A binder for this site on RRP41 from Hepatospora eriocheir has to deal with mixed chemistry. A helix displays small hydrophobic side chains among lysines and polar groups, while a neighbouring loop offers amides, an acid and exposed backbone. Covering the nonpolar parts risks stripping water from polar groups, which then need new partners.

The target sequence: MDQNVRLDGRQSNELRNTTIKKINEQVIFSQGLTSVRVFTEKSDKFEVKILDSDDIDRKVFEMKLKLERLFTPLINQTEVAVNLYVIQDNGSLFSSLVNAITICFCYSGIHLNDFVVGITLNQNLDLCLIEEKKEDYLNLVYSVKNDKILYLESVGKIYSEFLVERIETGIKATKVLHNDLVNKILIN

The starting nanobody (VHH): QVQLVESGGGLVQAGDSLTLSCAASGRTISDYSMGWFRQHPGKEREFVASIAKGVDVTYYADSVKGRFTISRDDVKNMVYLQMNSLKPEDTAVYYCAANRGLGLFEREEEYDYWGQGTQVTVSS

Co-folded model of the target and the binder:
Amino acid sequence: MDQNVRLDGRQSNELRNTTIKKINEQVIFSQGLTSVRVFTEKSDKFEVKILDSDDIDRKVFEMKLKLERLFTPLINQTEVAVNLYVIQDNGSLFSSLVNAITICFCYSGIHLNDFVVGITLNQNLDLCLIEEKKEDYLNLVYSVKNDKILYLESVGKIYSEFLVERIETGIKATKVLHNDLVNKILIN
Amino acid sequence: QVQLVESGGGLVQAGDSLTLSCAASGRTISDYSMGWFRQHPGKEREFVASIAKGVDVTYYADSVKGRFTISRDDVKNMVYLQMNSLKPEDTAVYYCAANRGLGLFEREEEYDYWGQGTQVTVSS
């Protein structure tokens, strides 16, 4: 019985393809079918703005707060707003937004302490939306250069006997994704 | 197309060490996740070790953890498998394989390019 075959045909530890497209002052980032547009603007304070969709305001607001909490201690510059427009949500939205913000800051010259990378996982890496709706999962954000976890969130309940293994696999996945994103930034 | 050629196999005694090499040509291995598989007599090919595309992130089968080390040299376009504390159970044909995908790949169907294999025989 092949329990490692996912609904989208991926193996358990397979990541989705990523793309980065820079258009003028904006970045379009995709991780699988999850796609976001990100850009910065001047502001009185550091904030994350997720541009309106009438249908997802509560989840969007919670996402904004999580992203602000994550990035506030990492950013040296407080007079910037990050604007996010979710073109399509096909899972791993939080981690995809973390990655999009990091990429945007690299292009904008806004200094972070490190290039931080997020991944959303359970027994499978880089969850699509159907997987997120069916099972509990972790959001993990990792600093590859500083070799430390910056954010770990359990959505639902994860038994302790699986937690260590999943964190270890997630860290390996963030290192793989980090290399992929850095290479794509350098080409653009 | 990337072409893969394994070398370094042979007959050794239990407890010995052996280094397998995989020479790649046609493409640079930095564009691929690389893996080693082995096939015991009369059995299906099984996963041994992998190293991720462009970075030194590795993954090992439980049966070889702590004894085998996969590495690569992107300048020489080579992949290596250092095998320490060899056991008779390690006797197999060892294959080098390549996959363009992003991830931590353990299954042979995920790999598109294969070498011809090199025989490793460990006697007691």

Residues are numbered sequentially along each chain, not by an antibody scheme. All structures, and every verdict on whether binding rose, fell or held steady, came from computation rather than measurement.

At the start, the binder's CDR2 residues V55 and V57 lay against the target helix around V176. In CDR3, L102 and L104 formed backbone hydrogen bonds with the target loop at L15 and N13, and their side chains reached the helix. Each step mutated the incumbent, the best design so far, and was compared with it.

## Step 1: positions 55 and 101

V55A/G101R was expected to help and became the incumbent. In CDR3, glycine 101 had made no steady contact, whereas arginine lay against the target's E14 and formed a salt bridge with it. In CDR2, alanine 55 kept the contact with target N179 but lost V176, which the binder's A52 now touched. The charge pair was a plausible source of the gain, though this step did not separate the mutations.

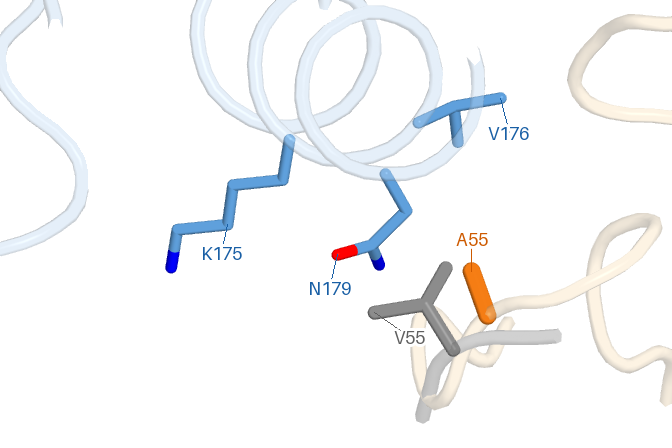
V55A near target K175, V176 and N179, with the old side chain gray, the new one orange and target residues blue. Only one of the repeated predictions is pictured each time, with dashes for its possible hydrogen bonds; some don't hold up in repeat predictions, and the text doesn't count them.

## Step 2: position 102

L102M was also expected to help, and was carried forward. Like leucine, methionine hydrogen-bonded through its backbone to target L15 and rested against L15, V176 and D180. The unchanged contacts did not explain the gain, although a flexible, unbranched chain may have fitted better between loop and helix.

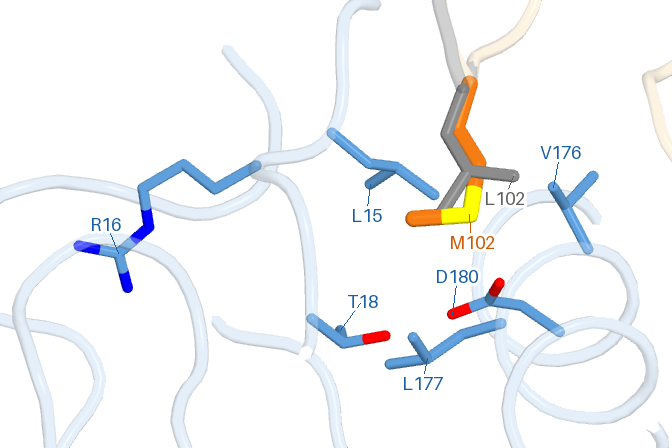
L102M among target L15, V176, L177 and D180.

## Step 3: position 55

Restoring valine with A55V was expected to make little difference, so the incumbent stayed. Alanine had only grazed target N179. Valine touched both N179 and V176, and the binder's G54 gained a backbone hydrogen bond to N179, but A52 lost its contact with V176. This even trade suggested that G101R had driven the gain in step 1.

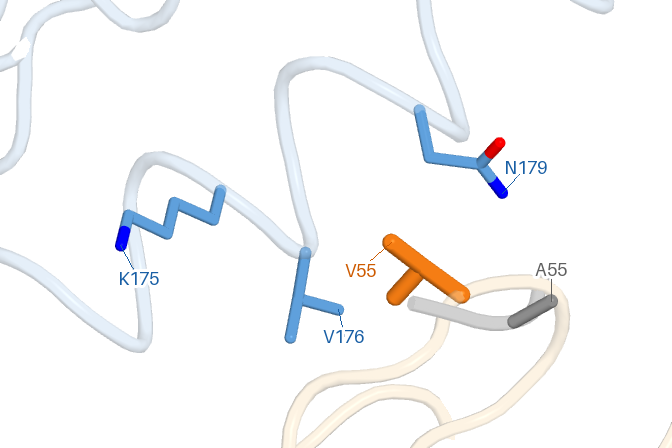
A55V beside target K175, V176 and N179.

## Step 4: position 52

A52D, in CDR2, was expected to hurt badly and was discarded. Aspartate touched the target's V176, as alanine had, but gained no polar partner. A carboxylate is costly to remove from water, and a valine neighbour probably offered nothing in return.

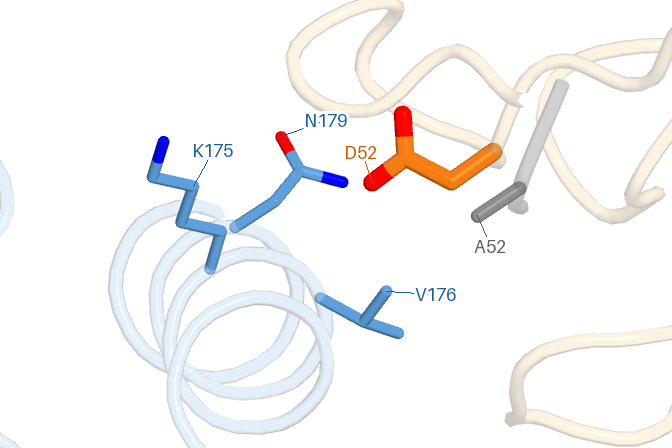
A52D with target K175, V176 and N179.

## Step 5: positions 55 and 104

A large loss was expected from A55L/L104K, which was rejected. The variant could not be placed reliably on the target, so its contacts were unknown. In the incumbent, A55 had brushed target N179, while L104 lay against N13, K172 and A173. A lysine there might have suffered from burial near K172, but the larger residue at 55 could also have contributed.

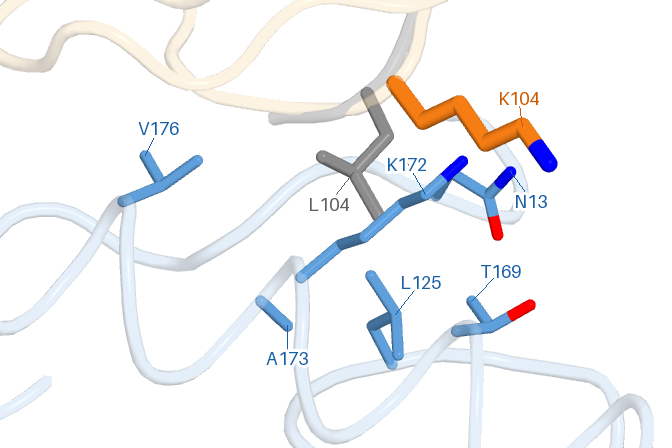
L104K laid onto the earlier design's pose, near target N13, L125, K172 and A173.

## Step 6: position 55

A55Y was expected to hurt, and alanine stayed. Tyrosine replaced a glancing contact with a fuller one against target N179, and hydrogen-bonded to the N179 backbone and to N183. These additions did not account for the loss. Perhaps the ring was too bulky for a spot that accepted alanine and valine.

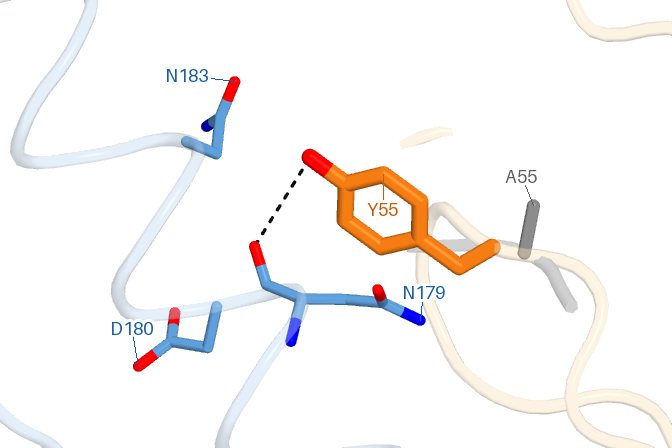
A55Y alongside target N179, D180 and N183.

## Step 7: positions 57 and 109

V57Q/E109V was set aside because it was expected to hurt. In CDR2, glutamine kept valine's contacts with target K172 and V176 but lost K175. In CDR3, valine 109 gave up glutamate's faint touch on Q11, while the binder's G54 gained a backbone hydrogen bond to N183. Poorer nonpolar cover of the helix was a plausible cause, though neither mutation was tested alone.

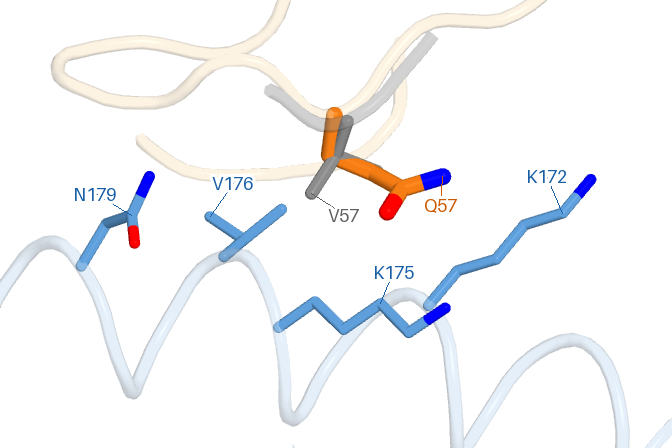
V57Q facing target K172, K175, V176 and N179.

## Step 8: positions 55 and 59

A55V/Y59N was expected to help, and this pair became part of the incumbent. Valine repeated the trade of step 3, reaching target V176 in place of the binder's A52, with G54 bonding to N179. At CDR2 position 59, a tyrosine lying against target K172 gave way to an asparagine hydrogen-bonded to it. Since A55V alone had been neutral, the gain pointed to Y59N, through either the new bond or the removal of the ring.

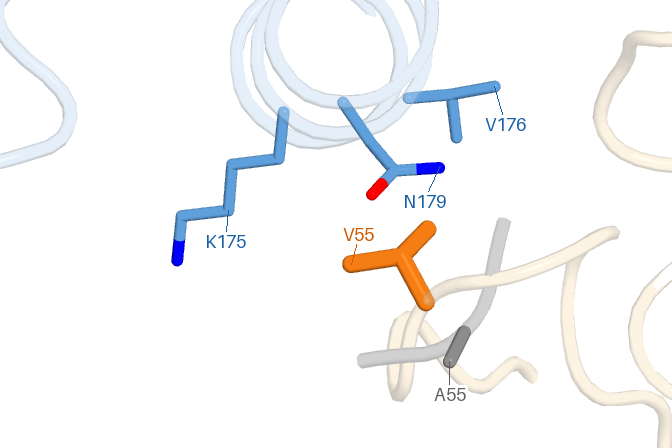
A55V next to target K175, V176 and N179.

## Step 9: positions 58 and 103

T58L/G103R was expected to hurt severely and was dropped. Position 58 in CDR2 lost its backbone hydrogen bond to target K172. CDR3's G103 had skimmed N13, E14, L15 and V176; arginine instead bonded to Q11 and lay against E14.

The interface also shifted. The binder's K53, F105 and E106 gained contacts on the helix, while G54, V55 and V57 lost their holds on N179, V176 and K172, respectively. Arginine may have been too large for the glycine's place, but T58L could not be cleared.

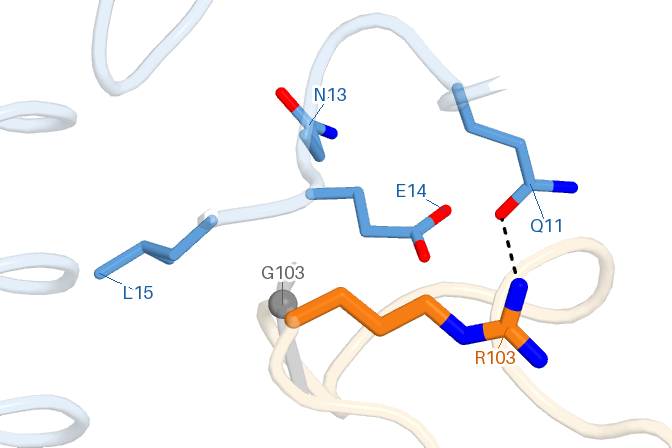
G103R near target Q11, N13, E14 and L15.

## Step 10: position 57

V57E alone was expected to hurt and was not kept. Glutamate still touched target K172 and K175, and formed a salt bridge with K175. However, it lost V176, and the binder's G54 lost its bond to N179. An exposed charge pair apparently could not replace valine's fit against V176 and the lysines' hydrocarbon stems.

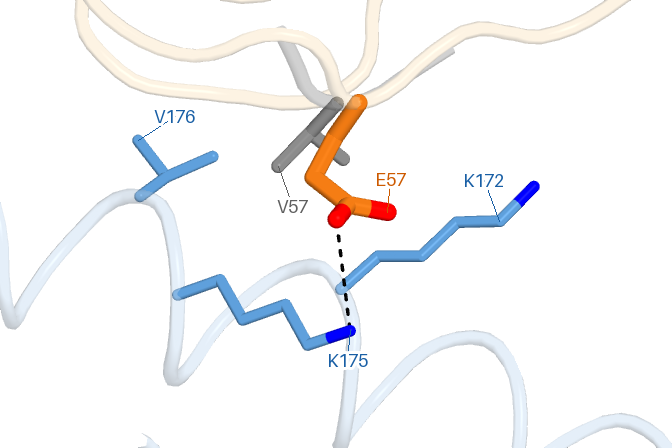
V57E against target K172, K175 and V176.

## Step 11: position 106

The CDR3 charge reversal E106K was expected neither to help nor to hurt, leaving the incumbent in place. Neither side chain made steady contact with the target, which probably explained why the sign of the charge mattered so little.

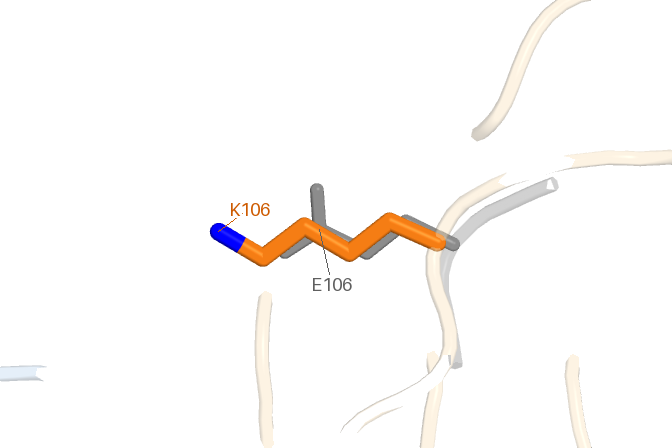
E106K, with no target residue close enough to be drawn.

## Step 12: positions 104 and 107

L104K/R107F was expected to hurt greatly and was rejected. No trustworthy binding arrangement emerged. In the incumbent, L104 had nestled among target N13, L125, T169, K172 and A173, while CDR3's R107 touched N4. As in step 5, a charge in leucine's partly nonpolar niche was suspect, but again it came with a second mutation.

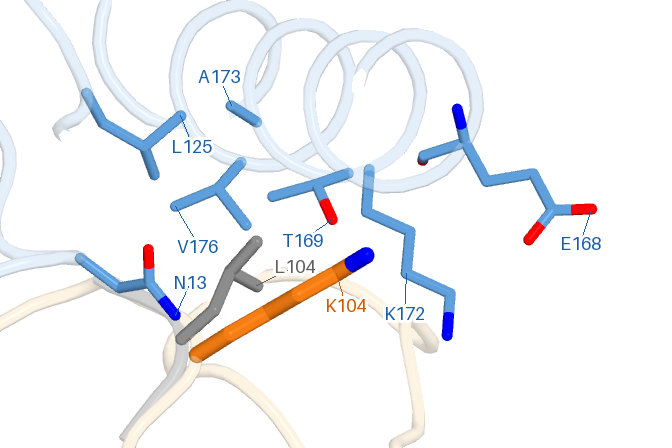
L104K laid onto the earlier design's pose, among target N13, L125, T169, K172 and A173.

## Step 13: position 101

A steep loss was expected for R101Y, so arginine stayed. Tyrosine still lay against target E14 but could not form the salt bridge. The binder's N99 and F105 picked up Q11 and N59 settled against K172, while T58 lost its bond to K172 and L104 lost L125. This single mutation supported the inference that positive charge at 101 helped seat the interface.

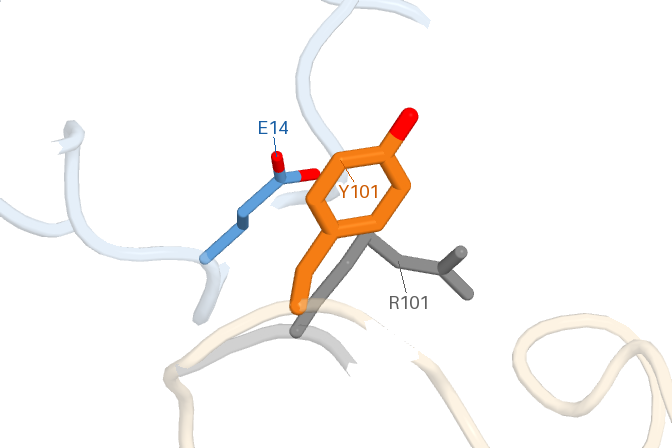
R101Y beside target E14.

## Step 14: positions 101 and 105

R101T/F105I was likewise expected to hurt heavily and was discarded. Threonine touched target E14 without a salt bridge, and the binder's E110 now sat near that same acid, a potential repulsion. Isoleucine 105 kept phenylalanine's contact with E14 and added Q11. The binder's A52 regained V176, but G54 and N59 lost their hydrogen bonds and L104 lost L125. The result fitted step 13, although the share due to F105I was unknown.

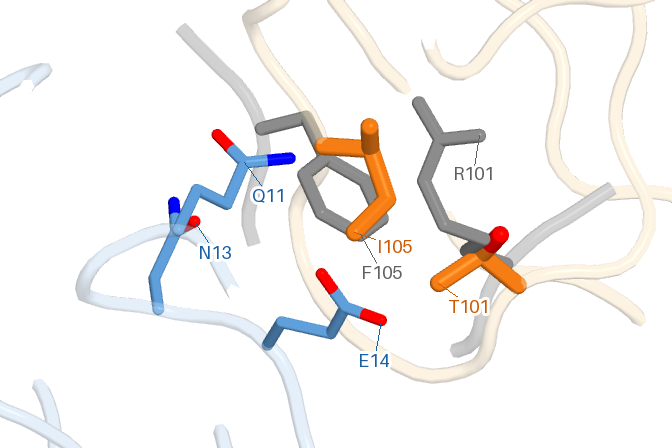
F105I and R101T near target Q11, N13 and E14.

## Step 15: positions 103 and 107

G103P/R107M was expected to hurt sharply and went no further. Its placement was too uncertain to show what replaced G103's light contacts with the target loop and V176, or R107's contact with N4. Proline restricts the backbone and may have distorted CDR3 between its bonded residues 102 and 104, though losing the arginine could also have mattered.

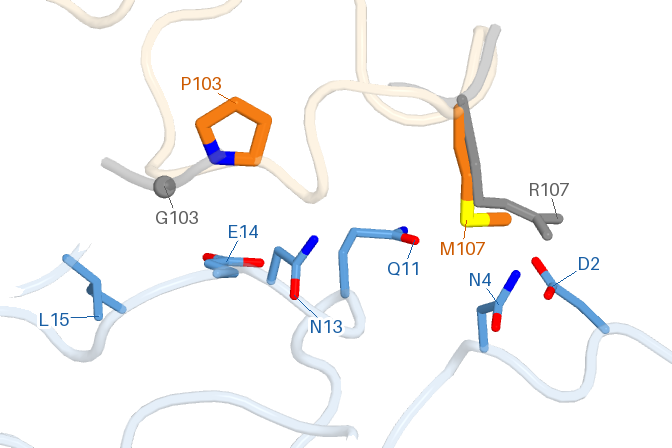
G103P and R107M laid onto the earlier design's pose, near target N4, N13, E14 and L15.

## Step 16: positions 57 and 107

With V57T/R107H, a large loss was expected, and the incumbent held. Threonine, similar to valine in shape but more polar, kept only target K172 and lost K175 and V176. Histidine gave up arginine's contact with N4 and just brushed Q3. Both regions thus had thinner contacts, and the blame could not be divided.

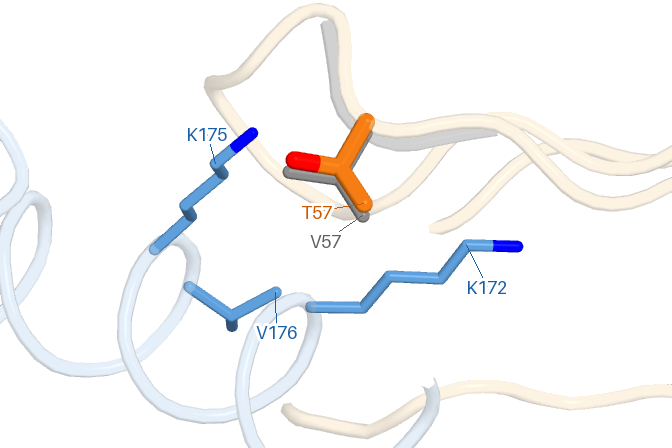
V57T by target K172, K175 and V176.

## Step 17: position 104

L104P was expected to hurt drastically and was rejected. It yielded no dependable complex. Leucine had both filled the niche by target L125, T169 and A173 and hydrogen-bonded through its backbone to N13. Proline is shorter, more rigid and lacks a backbone NH, so it probably compromised both roles.

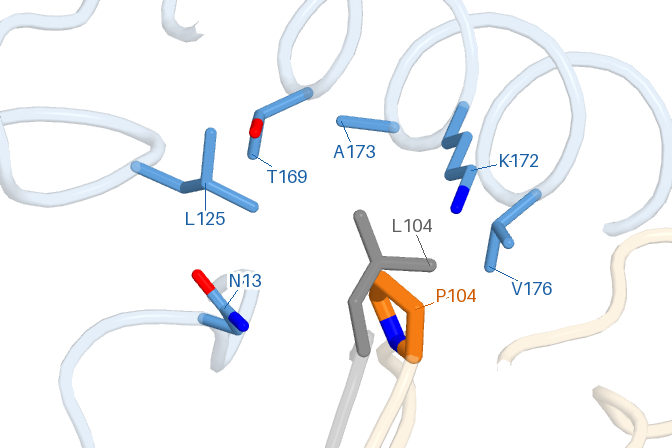
L104P laid onto the earlier design's pose, near target N13, L125, T169 and A173.

## Step 18: position 59

N59G was expected to leave binding about the same, and asparagine was retained. Glycine lost the hydrogen bond to target K172 and only grazed it, while the binder's R107 gained a bond to Q11. Either that compensated, or the benefit in step 8 had come mainly from removing tyrosine.

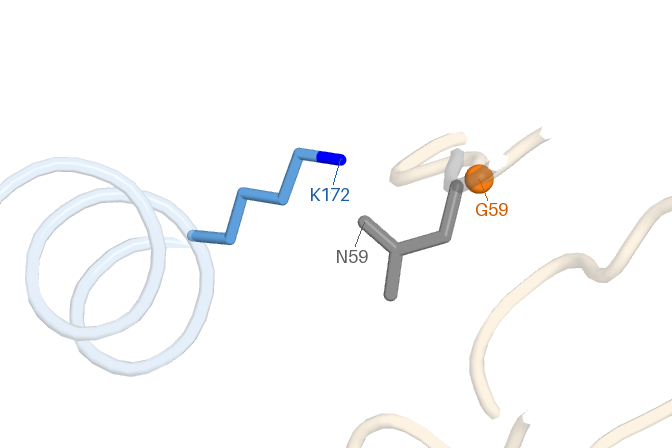
N59G next to target K172.

## What this target wants

The best design was the incumbent from step 8, carrying Y59N/G101R/L102M, with position 55 back at valine. It was predicted to bind far better than the start, and its modelled interface was assigned high confidence.

The final sequence: QVQLVESGGGLVQAGDSLTLSCAASGRTISDYSMGWFRQHPGKEREFVASIAKGVDVTNYADSVKGRFTISRDDVKNMVYLQMNSLKPEDTAVYYCAANRRMGLFEREEEYDYWGQGTQVTVSS

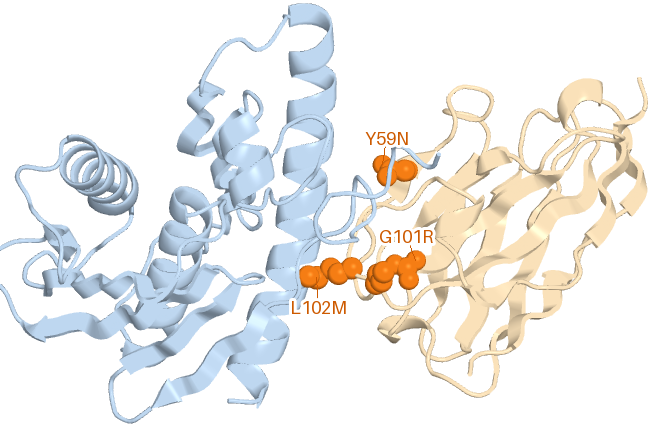
The whole final complex, with the target pale blue, the binder pale orange and side chains that differ from the start as orange spheres.

In CDR3, the predictions favored arginine at 101 opposite target E14, methionine over leucine at 102, and leucine at 104, with the backbones of 102 and 104 bonded to the target loop. Keeping G103 and R107 looked prudent, though they were only changed alongside other residues.

In CDR2, they favored compact nonpolar residues around target V176: alanine at 52, alanine or valine at 55, and valine at 57. Beside target K172, asparagine or glycine at 59 was preferred to tyrosine.

They argued against acids at 52 or 57, tyrosine at 55, losing the charge at 101, and proline or probably lysine at 104. New hydrogen bonds or salt bridges were not enough when they came at the expense of this fit.